Q: The target is a bacterial type II toxin-antitoxin system HicA family toxin. What surface does the binder, a nanobody, cover?

Target: MGDEYLLARMMRSKAGWGQADLERLYLSFGFDKREGGKHSVYVHPADPRQLRATVARHTSLPTGYVQTAIRLIRLLKEIQSESDP

Starting binder: QWQLVESGGGLVQAGGSLRLSCTASGFTISNDIMGWYRQTAGNEREWVALIYVRGKTKYADSVKGRFTISRDNAKNTVYLQMNSLKPEDTAVYYCTASERLGRYRYKQYWGQGTPVTVSS

Predicted complex (target, then binder):
């Protein structure tokens, strides 16, 4: 089950989040983690082309990383709505 | 216990065609997202195609118009029809199944791969 509470907190305030927070969010929504040296990569099986993000390993990230996560989770929900009956 | 077995790979001339098959054993694919990836030596795996449970398909830009993914749930098999092959399509091709475990969570299964070589 996706962590809707964490998602809502990030939507209200996009500053102050780090890689560990985004990892928790992505994993809760079913993204798979791939290690990539200095970055972590998150890919969702439902659409590996569009549902993909690279996150730097920092304790505080620019807000663009949070915006990307919000966009990808919205897209995931749209894709799964299209694929369900 | 569970496996995906690819077949149909081989050597083909540029411009030719191949049909890859992938048969699942130990589970049924009827409720899974099925897909194909490919990998060349020294590179990460590249997504090629997927087919959703209800049959909607998506393709990587590099293969769109040339490759067709299809599924036959009765035979527990997914196919990749590869037409107009180019030397750049040379790779080991892997079949995948993504079993839905929850609202958003999937478990992904991988085949062992079938090599495809496209000669110029």
């Amino acid at each position: 089950m996706g962590d809707e509470y964490l998602l809502a907190r990030m939507m209200r305030s996009k500053a102050g989040w780090g890689q560990a927070d985004l990892e928790r969010l992505y994993l809760s929504f079913g993204f798979d983690k791939r290690e990539g040296g200095k970055h972590s990569v998150y890919v969702h099986p439902a659409d590996p082309r569009q549902l993909r993000a690279t996150v730097a390993r920092h304790t505080s990230l620019p807000t663009g990383y949070v915006q990307t996560a919000i966009r990808l989770i919205r897209l995931l929900k749209e894709i799964q709505s299209e694929s369900d009956p | 216990q569970w496996q995906l077995v690819e077949s149909g790979g081989g050597l083909v001339q540029a411009g030719g065609s191949l049909r890859l098959s992938c048969t699942a054993s130990g589970f049924t694919i009827s409720n899974d997202i099925m897909g194909w990836y490919r990998q060349t030596a020294g590179n990460e795996r590249e997504w090629v195609a997927l087919i959703y449970v209800r049959g909607k398909t998506k393709y990587a830009d590099s293969v769109k118009g040339r490759f067709t993914i299809s599924r036959d749930n009765a035979k527990n098999t997914v196919y990749l029809q590869m037409n107009s092959l180019k030397p750049e399509d040379t790779a080991v091709y892997y079949c995948t199944a993504s079993e839905r475990l929850g609202r958003y969570r999937y478990k992904q299964y991988w085949g062992q791969g079938t090599p495809v070589t496209v000669s110029s």

A: Mainly the target's His44 to Arg49 loop, its last helix and the tail beyond. Numbering is sequential along each chain, with no antibody scheme. All structures and changes in binding are computed rather than measured.

Q: Binder Lys56, in CDR2, forms a salt bridge with target Glu82. Does Lys56Asn help or harm?

A: It helps predicted binding greatly, and this candidate becomes the current lead. Asn56 hydrogen-bonds to target Ser83, while binder Ile33, Arg54 and Arg100 gain contacts with target Ser83 or Asp84. The short amide probably lets the helix end settle closer.

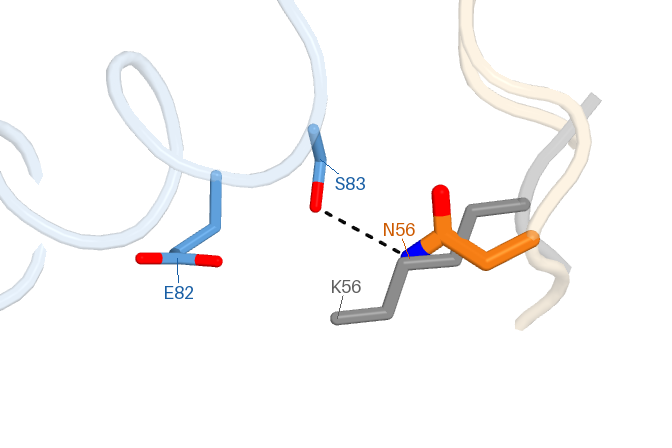
Lys56Asn beside target Glu82 and Ser83, with the old side chain gray, the new orange and target residues blue. The close-ups each come from a single predicted structure, whose polar contacts are dashed; the text goes by what most predictions agree on, which may be fewer bonds.

Q: In CDR3, Arg103 bonds through its backbone to target Gln80. Does Arg103Ser improve on the current lead?

A: No, predicted binding declines sharply. The backbone bond survives, but binder Ile33, Arg54 and Asn56 lose contacts with target Ser83 or Asp84. Arginine may support that arrangement indirectly.

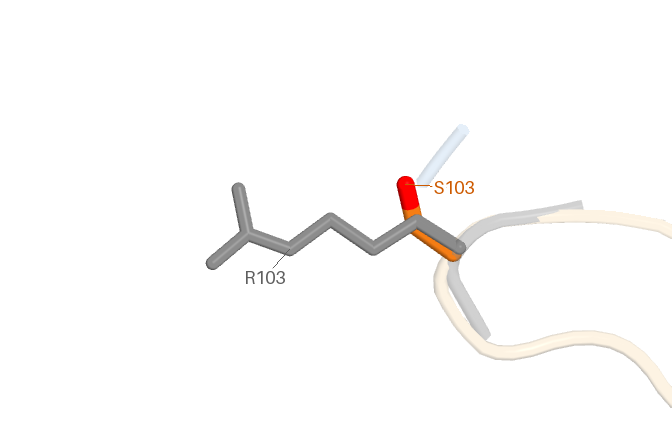
Arg103Ser, with no target residue close enough to draw.

Q: Asn56 bonds to target Ser83, Arg100 bonds to target Asp84, and Tyr104 lies against target Gly2, Phe29, Leu76 and Lys77. What follows from Asn56Gln, Arg100Ser and Tyr104Glu?

A: Modelled binding becomes much weaker, with no reliable binding geometry. Placing a charge against a hydrophobic patch is a plausible cause, though the three effects cannot be separated here.

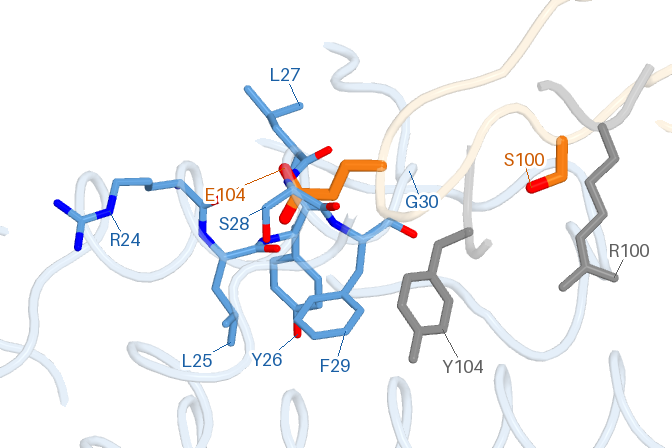
Tyr104Glu and Arg100Ser laid onto the earlier design's pose, with target Arg24 through Gly30.

Q: CDR2's Arg54 bonds to the backbone of target Glu82 and Ser83 and rests against Pro85. Would you expect Arg54Ser to destabilise the complex?

A: Yes, severe destabilisation is predicted. Serine makes no lasting contact, and nearby bonds to target Ser83 and Asp84 disappear. Arginine's reach seems to hold the tail in place.

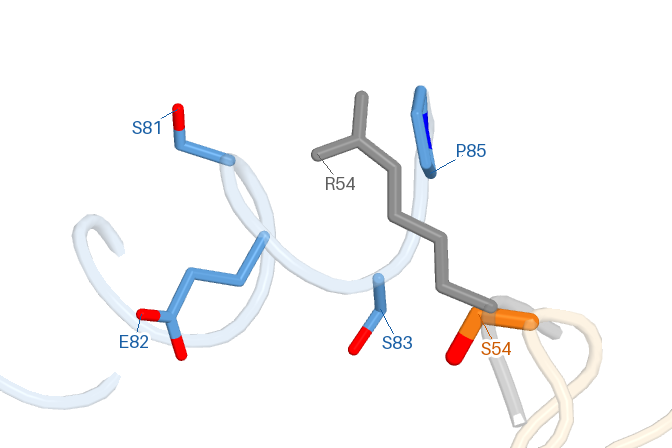
Arg54Ser with target Ser81, Glu82, Ser83 and Pro85.

Q: Does Asn56Arg, replacing the amide bonded to target Ser83, help or harm?

A: It harms computed binding greatly. Arg56 finds no stable partner, and binder Arg54 loses its hold on target Ser83. As with the original lysine, a long, positive side chain appears to fit poorly.

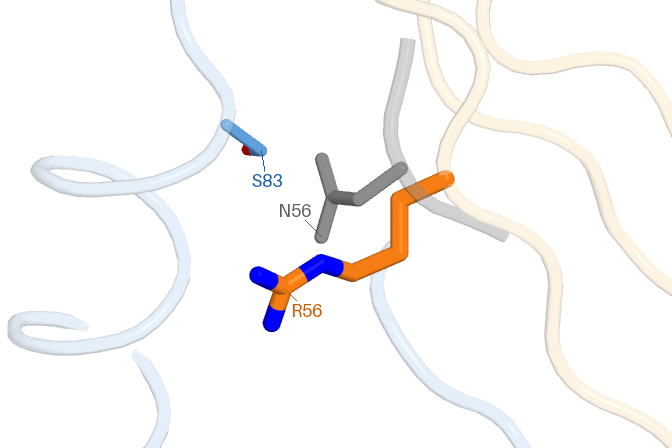
Asn56Arg with target Ser83.

Q: Arg100 holds target Asp84, Tyr104 covers the target's Phe29 patch, and Tyr106 lies along target His44 to Ala46. Do Arg100Thr, Tyr104His and Tyr106Gly improve binding?

A: No, predicted binding falls steeply, and the binder's placement becomes uncertain. Shrinking one ring and deleting another probably removes much of CDR3's packing, though no single mutation can be blamed.

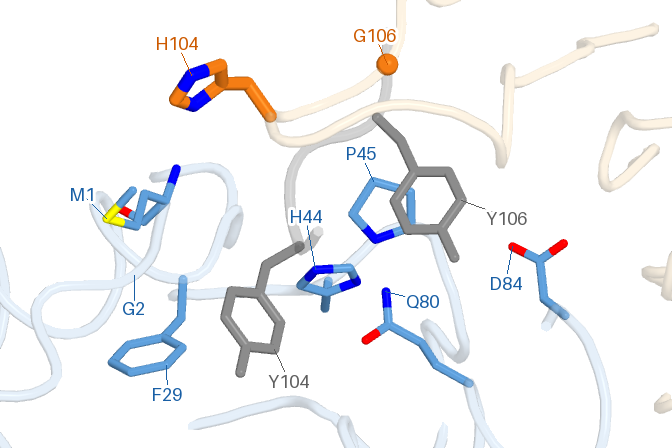
Tyr104His and Tyr106Gly laid onto the earlier design's pose, near target Phe29, His44, Pro45 and Gln80.

Q: CDR1's Ile33 contacts target Ala46 and Asp84, Asn56 bonds to target Ser83, and CDR3's Gln108 grazes target Pro45. What do Ile33Pro, Asn56Lys and Gln108Arg do?

A: Predicted binding becomes weaker. Arg108 bonds to the backbone of target Pro45 and Ala46, and Lys56 regains its salt bridge. However, Pro33 makes little contact and binder Tyr52 loses its grip, which may outweigh those gains.

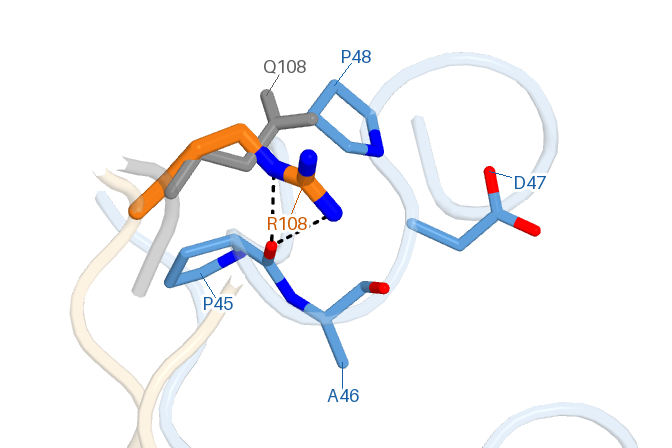
Gln108Arg with target Pro45 through Pro48, the old binder laid onto the new pose.

Q: Besides its packing, Tyr104 hydrogen-bonds to target Glu4 and, through its backbone, to target His44. Would Tyr104Asn destabilise the complex?

A: Yes, the complex is expected to be far less stable, and no dependable arrangement emerges. Asparagine is probably too small and polar to cover target Phe29 and Leu76.

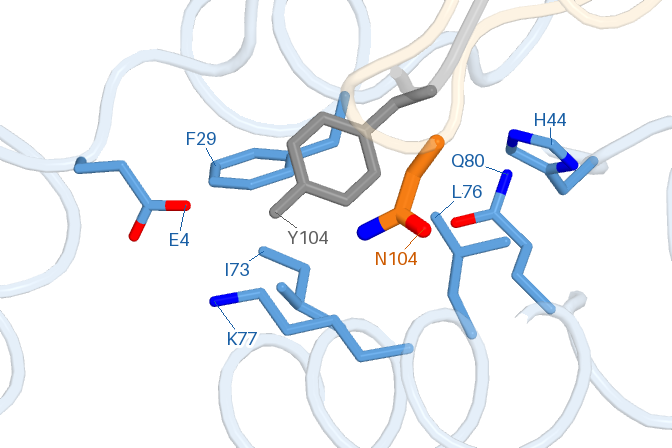
Tyr104Asn laid onto the earlier design's pose, near target Glu4, Phe29, His44, Leu76 and Lys77.

Q: Ile33 meets target Ala46 and Asp84, Val53 brushes target Ser83 and Asp84, and Arg103 bonds to target Gln80. Do Ile33Pro, Val53Pro and Arg103Gly help or harm?

A: They harm modelled binding. Pro53 settles against target Pro85, but Pro33 disengages, Gly103 only skims target Gln80, and binder Asn56 loses its bond. Two prolines and a glycine may reshape the loops.

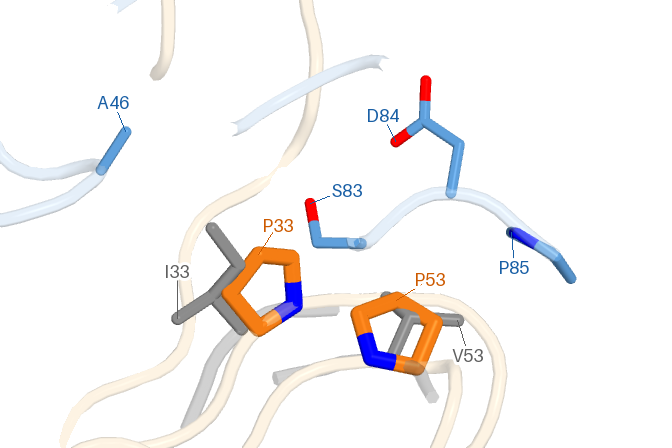
Val53Pro and Ile33Pro with target Ala46, Ser83, Asp84 and Pro85.

Q: Returning to the ring against target Phe29 and Leu76, does Tyr104Ile improve on the current lead?

A: No, computed binding drops sharply, with no trustworthy placement. Hydrophobicity alone seems insufficient, since isoleucine lacks both tyrosine's flat ring and its hydroxyl.

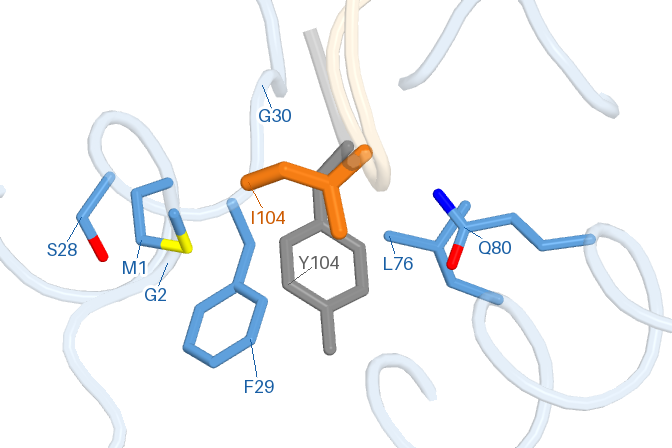
Tyr104Ile near target Gly2, Phe29, Leu76 and Gln80.

Q: Ile33 touches target Ala46, Asn56 bonds to target Ser83, and Tyr106 bonds to target Gln80 and Asp84. What is the consequence of Ile33Val, Asn56Phe and Tyr106Thr?

A: Binding is predicted to become much weaker, and the new contacts are uncertain. Lost packing at binder position 106 or added bulk at 56 could each contribute.

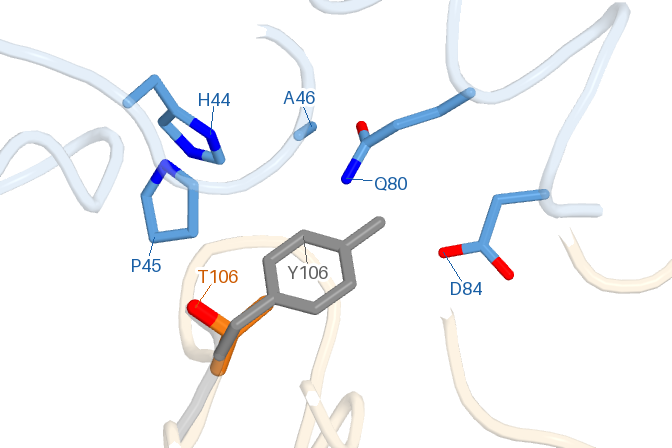
Tyr106Thr laid onto the earlier design's pose, with target His44 through Ala46, Gln80 and Asp84.

Q: Asn56 engages target Ser83, Ser98 grazes target Pro45, and Tyr106 spans the target's loop and helix. Would Asn56Thr, Ser98Ile and Tyr106Phe destabilise the complex?

A: Yes, strongly, according to the prediction, which leaves the orientation unresolved. Phenylalanine lacks the hydroxyl that probably bonds to target Gln80 and Asp84, but the other mutations may matter too.

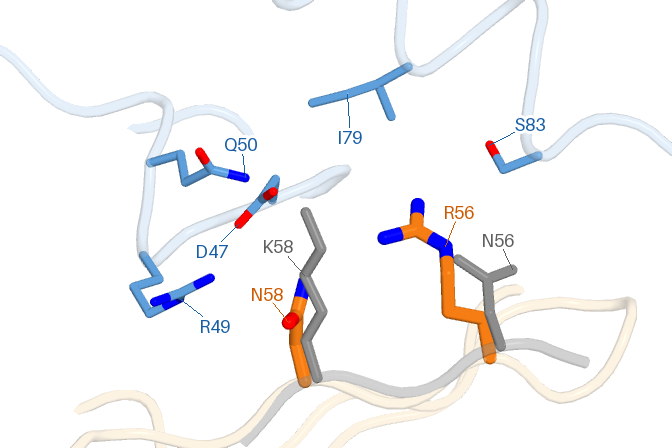
Lys58Asn and Asn56Arg with target Asp47, Arg49, Gln50, Ile79 and Ser83.

Q: That close-up belongs to a separate candidate, which precedes the Tyr106Phe one and starts from the same lead. Asn56 bonds to target Ser83, Lys58 forms a salt bridge with target Asp47, and Arg103 bonds to target Gln80. Do Asn56Arg, Lys58Asn and Arg103Pro help or harm?

A: They harm predicted binding greatly. All three interactions give way to glancing contact or none. Asn56Arg is damaging alone, so it may explain much of the loss.

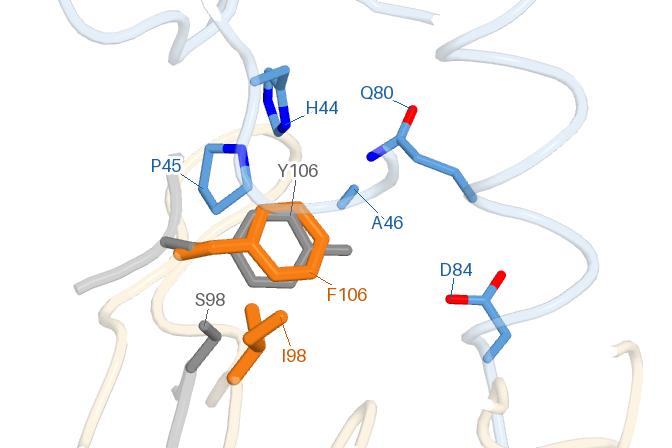
Tyr106Phe and Ser98Ile, from the previously discussed candidate, with target His44 through Ala46, Gln80 and Asp84.

Q: CDR2's Tyr52 bonds to the backbone of target Ala46 and leans on target Ile79 and Ser83. Does Tyr52Phe improve binding?

A: No, modelled binding declines steeply, with no well-defined complex. Only the hydroxyl is removed, which suggests that its bond to the target loop is an anchor.

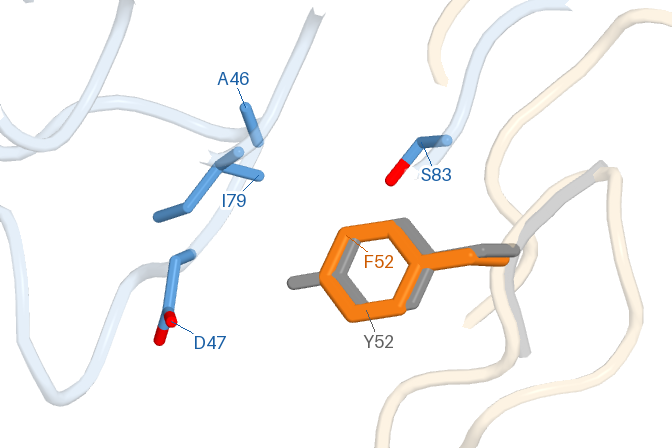
Tyr52Phe with target Ala46, Asp47, Ile79 and Ser83.

Q: Arg54 grips the target's tail, Ser98 brushes target Pro45, and Glu99 has no regular partner. What results from Arg54Ser, Ser98Asn and Glu99Arg?

A: Computed binding becomes much weaker. Asn98 rests against target Pro45, Arg99 stays unengaged, and Ser54 scarcely reaches target Ser83. The lost tail contacts mirror Arg54Ser alone, making it the likely cause.

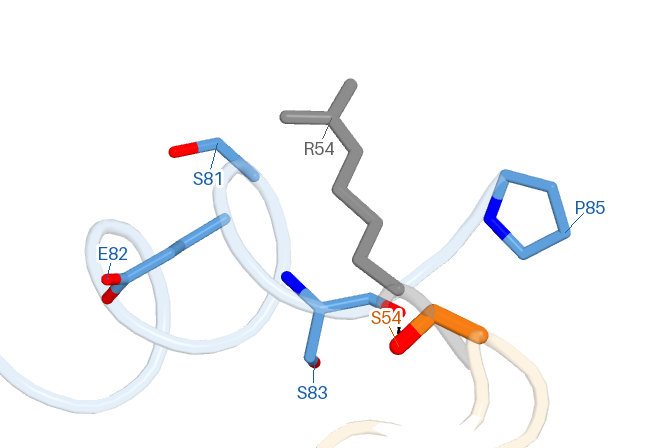
Arg54Ser with target Ser81, Glu82, Ser83 and Pro85.

Q: Lys58 pairs with target Asp47, while Ser98 and Gln108 skim target Pro45. Would Lys58Asn, Ser98Asn and Gln108Ile destabilise the complex?

A: Yes, a large loss of stability is expected. Asn58 bonds to target Asp47, and Asn98 and Ile108 engage target Pro45, but binder Tyr52 leaves target Ile79 and Ser83. Contact with the loop may come at the helix's expense.

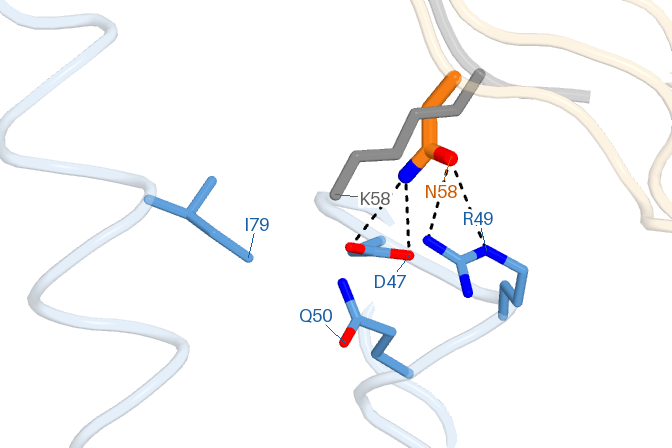
Lys58Asn with target Asp47, Arg49, Gln50 and Ile79.

Q: CDR3's Leu101 makes no consistent target contact. Does Leu101Ile help or harm?

A: It helps predicted binding and joins Lys56Asn in the current lead. Ile101 has no steady partner either, so the contacts do not explain the gain.

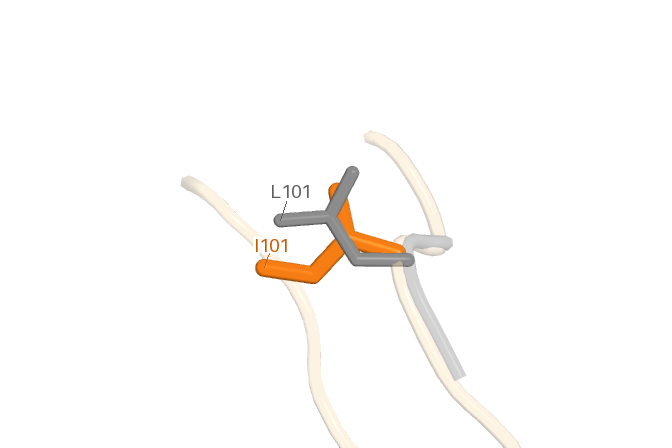
Leu101Ile, with no target residue close enough to draw.

Q: Lys58 pairs with target Asp47, Tyr59 grazes target Arg49, and Gln108 grazes target Pro45. Do Lys58Ile, Tyr59Phe and Gln108Val improve on the current lead?

A: Yes, modelled binding improves, and all three are carried forward. Ile58 lies against target Asp47 and Val108 against target Pro45, while Phe59 remains peripheral. Added packing may more than repay the lost salt bridge, though no mutation is isolated.

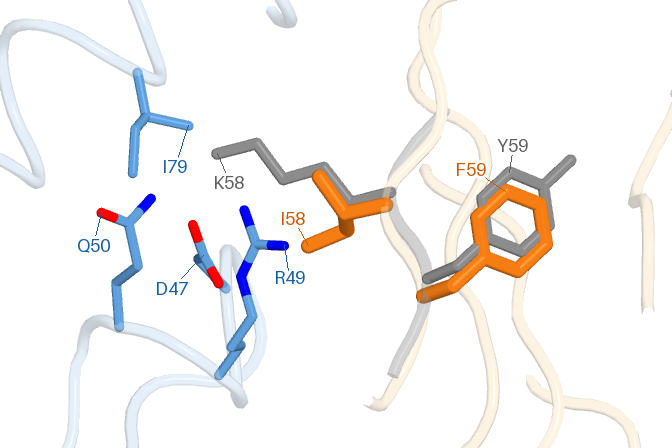
Lys58Ile and Tyr59Phe with target Asp47, Arg49, Gln50 and Ile79.

Q: CDR2's Leu50 sits against target Pro48. What consequence does Leu50Met have?

A: Essentially none for predicted binding, so the current lead stays. Met50 reaches target Ala46 as well as Pro48, and either hydrophobic side chain seems adequate.

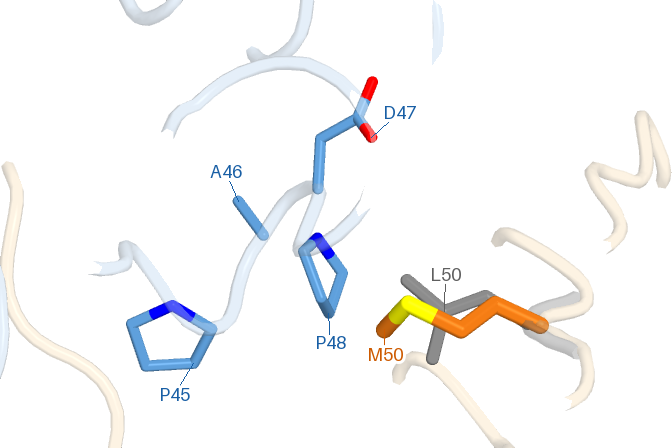
Leu50Met with target Pro45 through Pro48.

Q: Which candidate is best overall?

A: The one carrying Lys56Asn, Lys58Ile, Tyr59Phe, Leu101Ile and Gln108Val, which is predicted to bind far better than the start.

Final binder: QWQLVESGGGLVQAGGSLRLSCTASGFTISNDIMGWYRQTAGNEREWVALIYVRGNTIFADSVKGRFTISRDNAKNTVYLQMNSLKPEDTAVYYCTASERIGRYRYKVYWGQGTPVTVSS

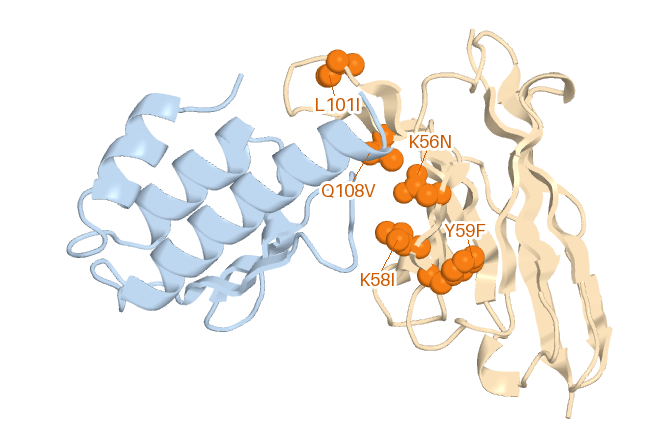
The whole final complex, with the target pale blue, the binder pale orange and side chains that differ from the start as orange spheres.

Q: What does this target want from a binder?

A: The predictions favor tyrosines that combine packing with hydrogen bonds: Tyr52 between target Ala46 and the helix, Tyr104 on target Phe29 and Leu76, and probably Tyr106, which changes only alongside other residues. At the target's helix end and tail, they favor the binder's short, polar Asn56 and long Arg54, with Arg103 retained near target Gln80.

Along the target loop, they prefer hydrophobic Ile58, Phe59 and Val108 as a set, and accept leucine or methionine at binder position 50. Ile101 is favored for unclear reasons. They argue against replacing those tyrosines, long positive side chains at 56, serine at 54 or 103, and the combinations that put proline in the binding loops.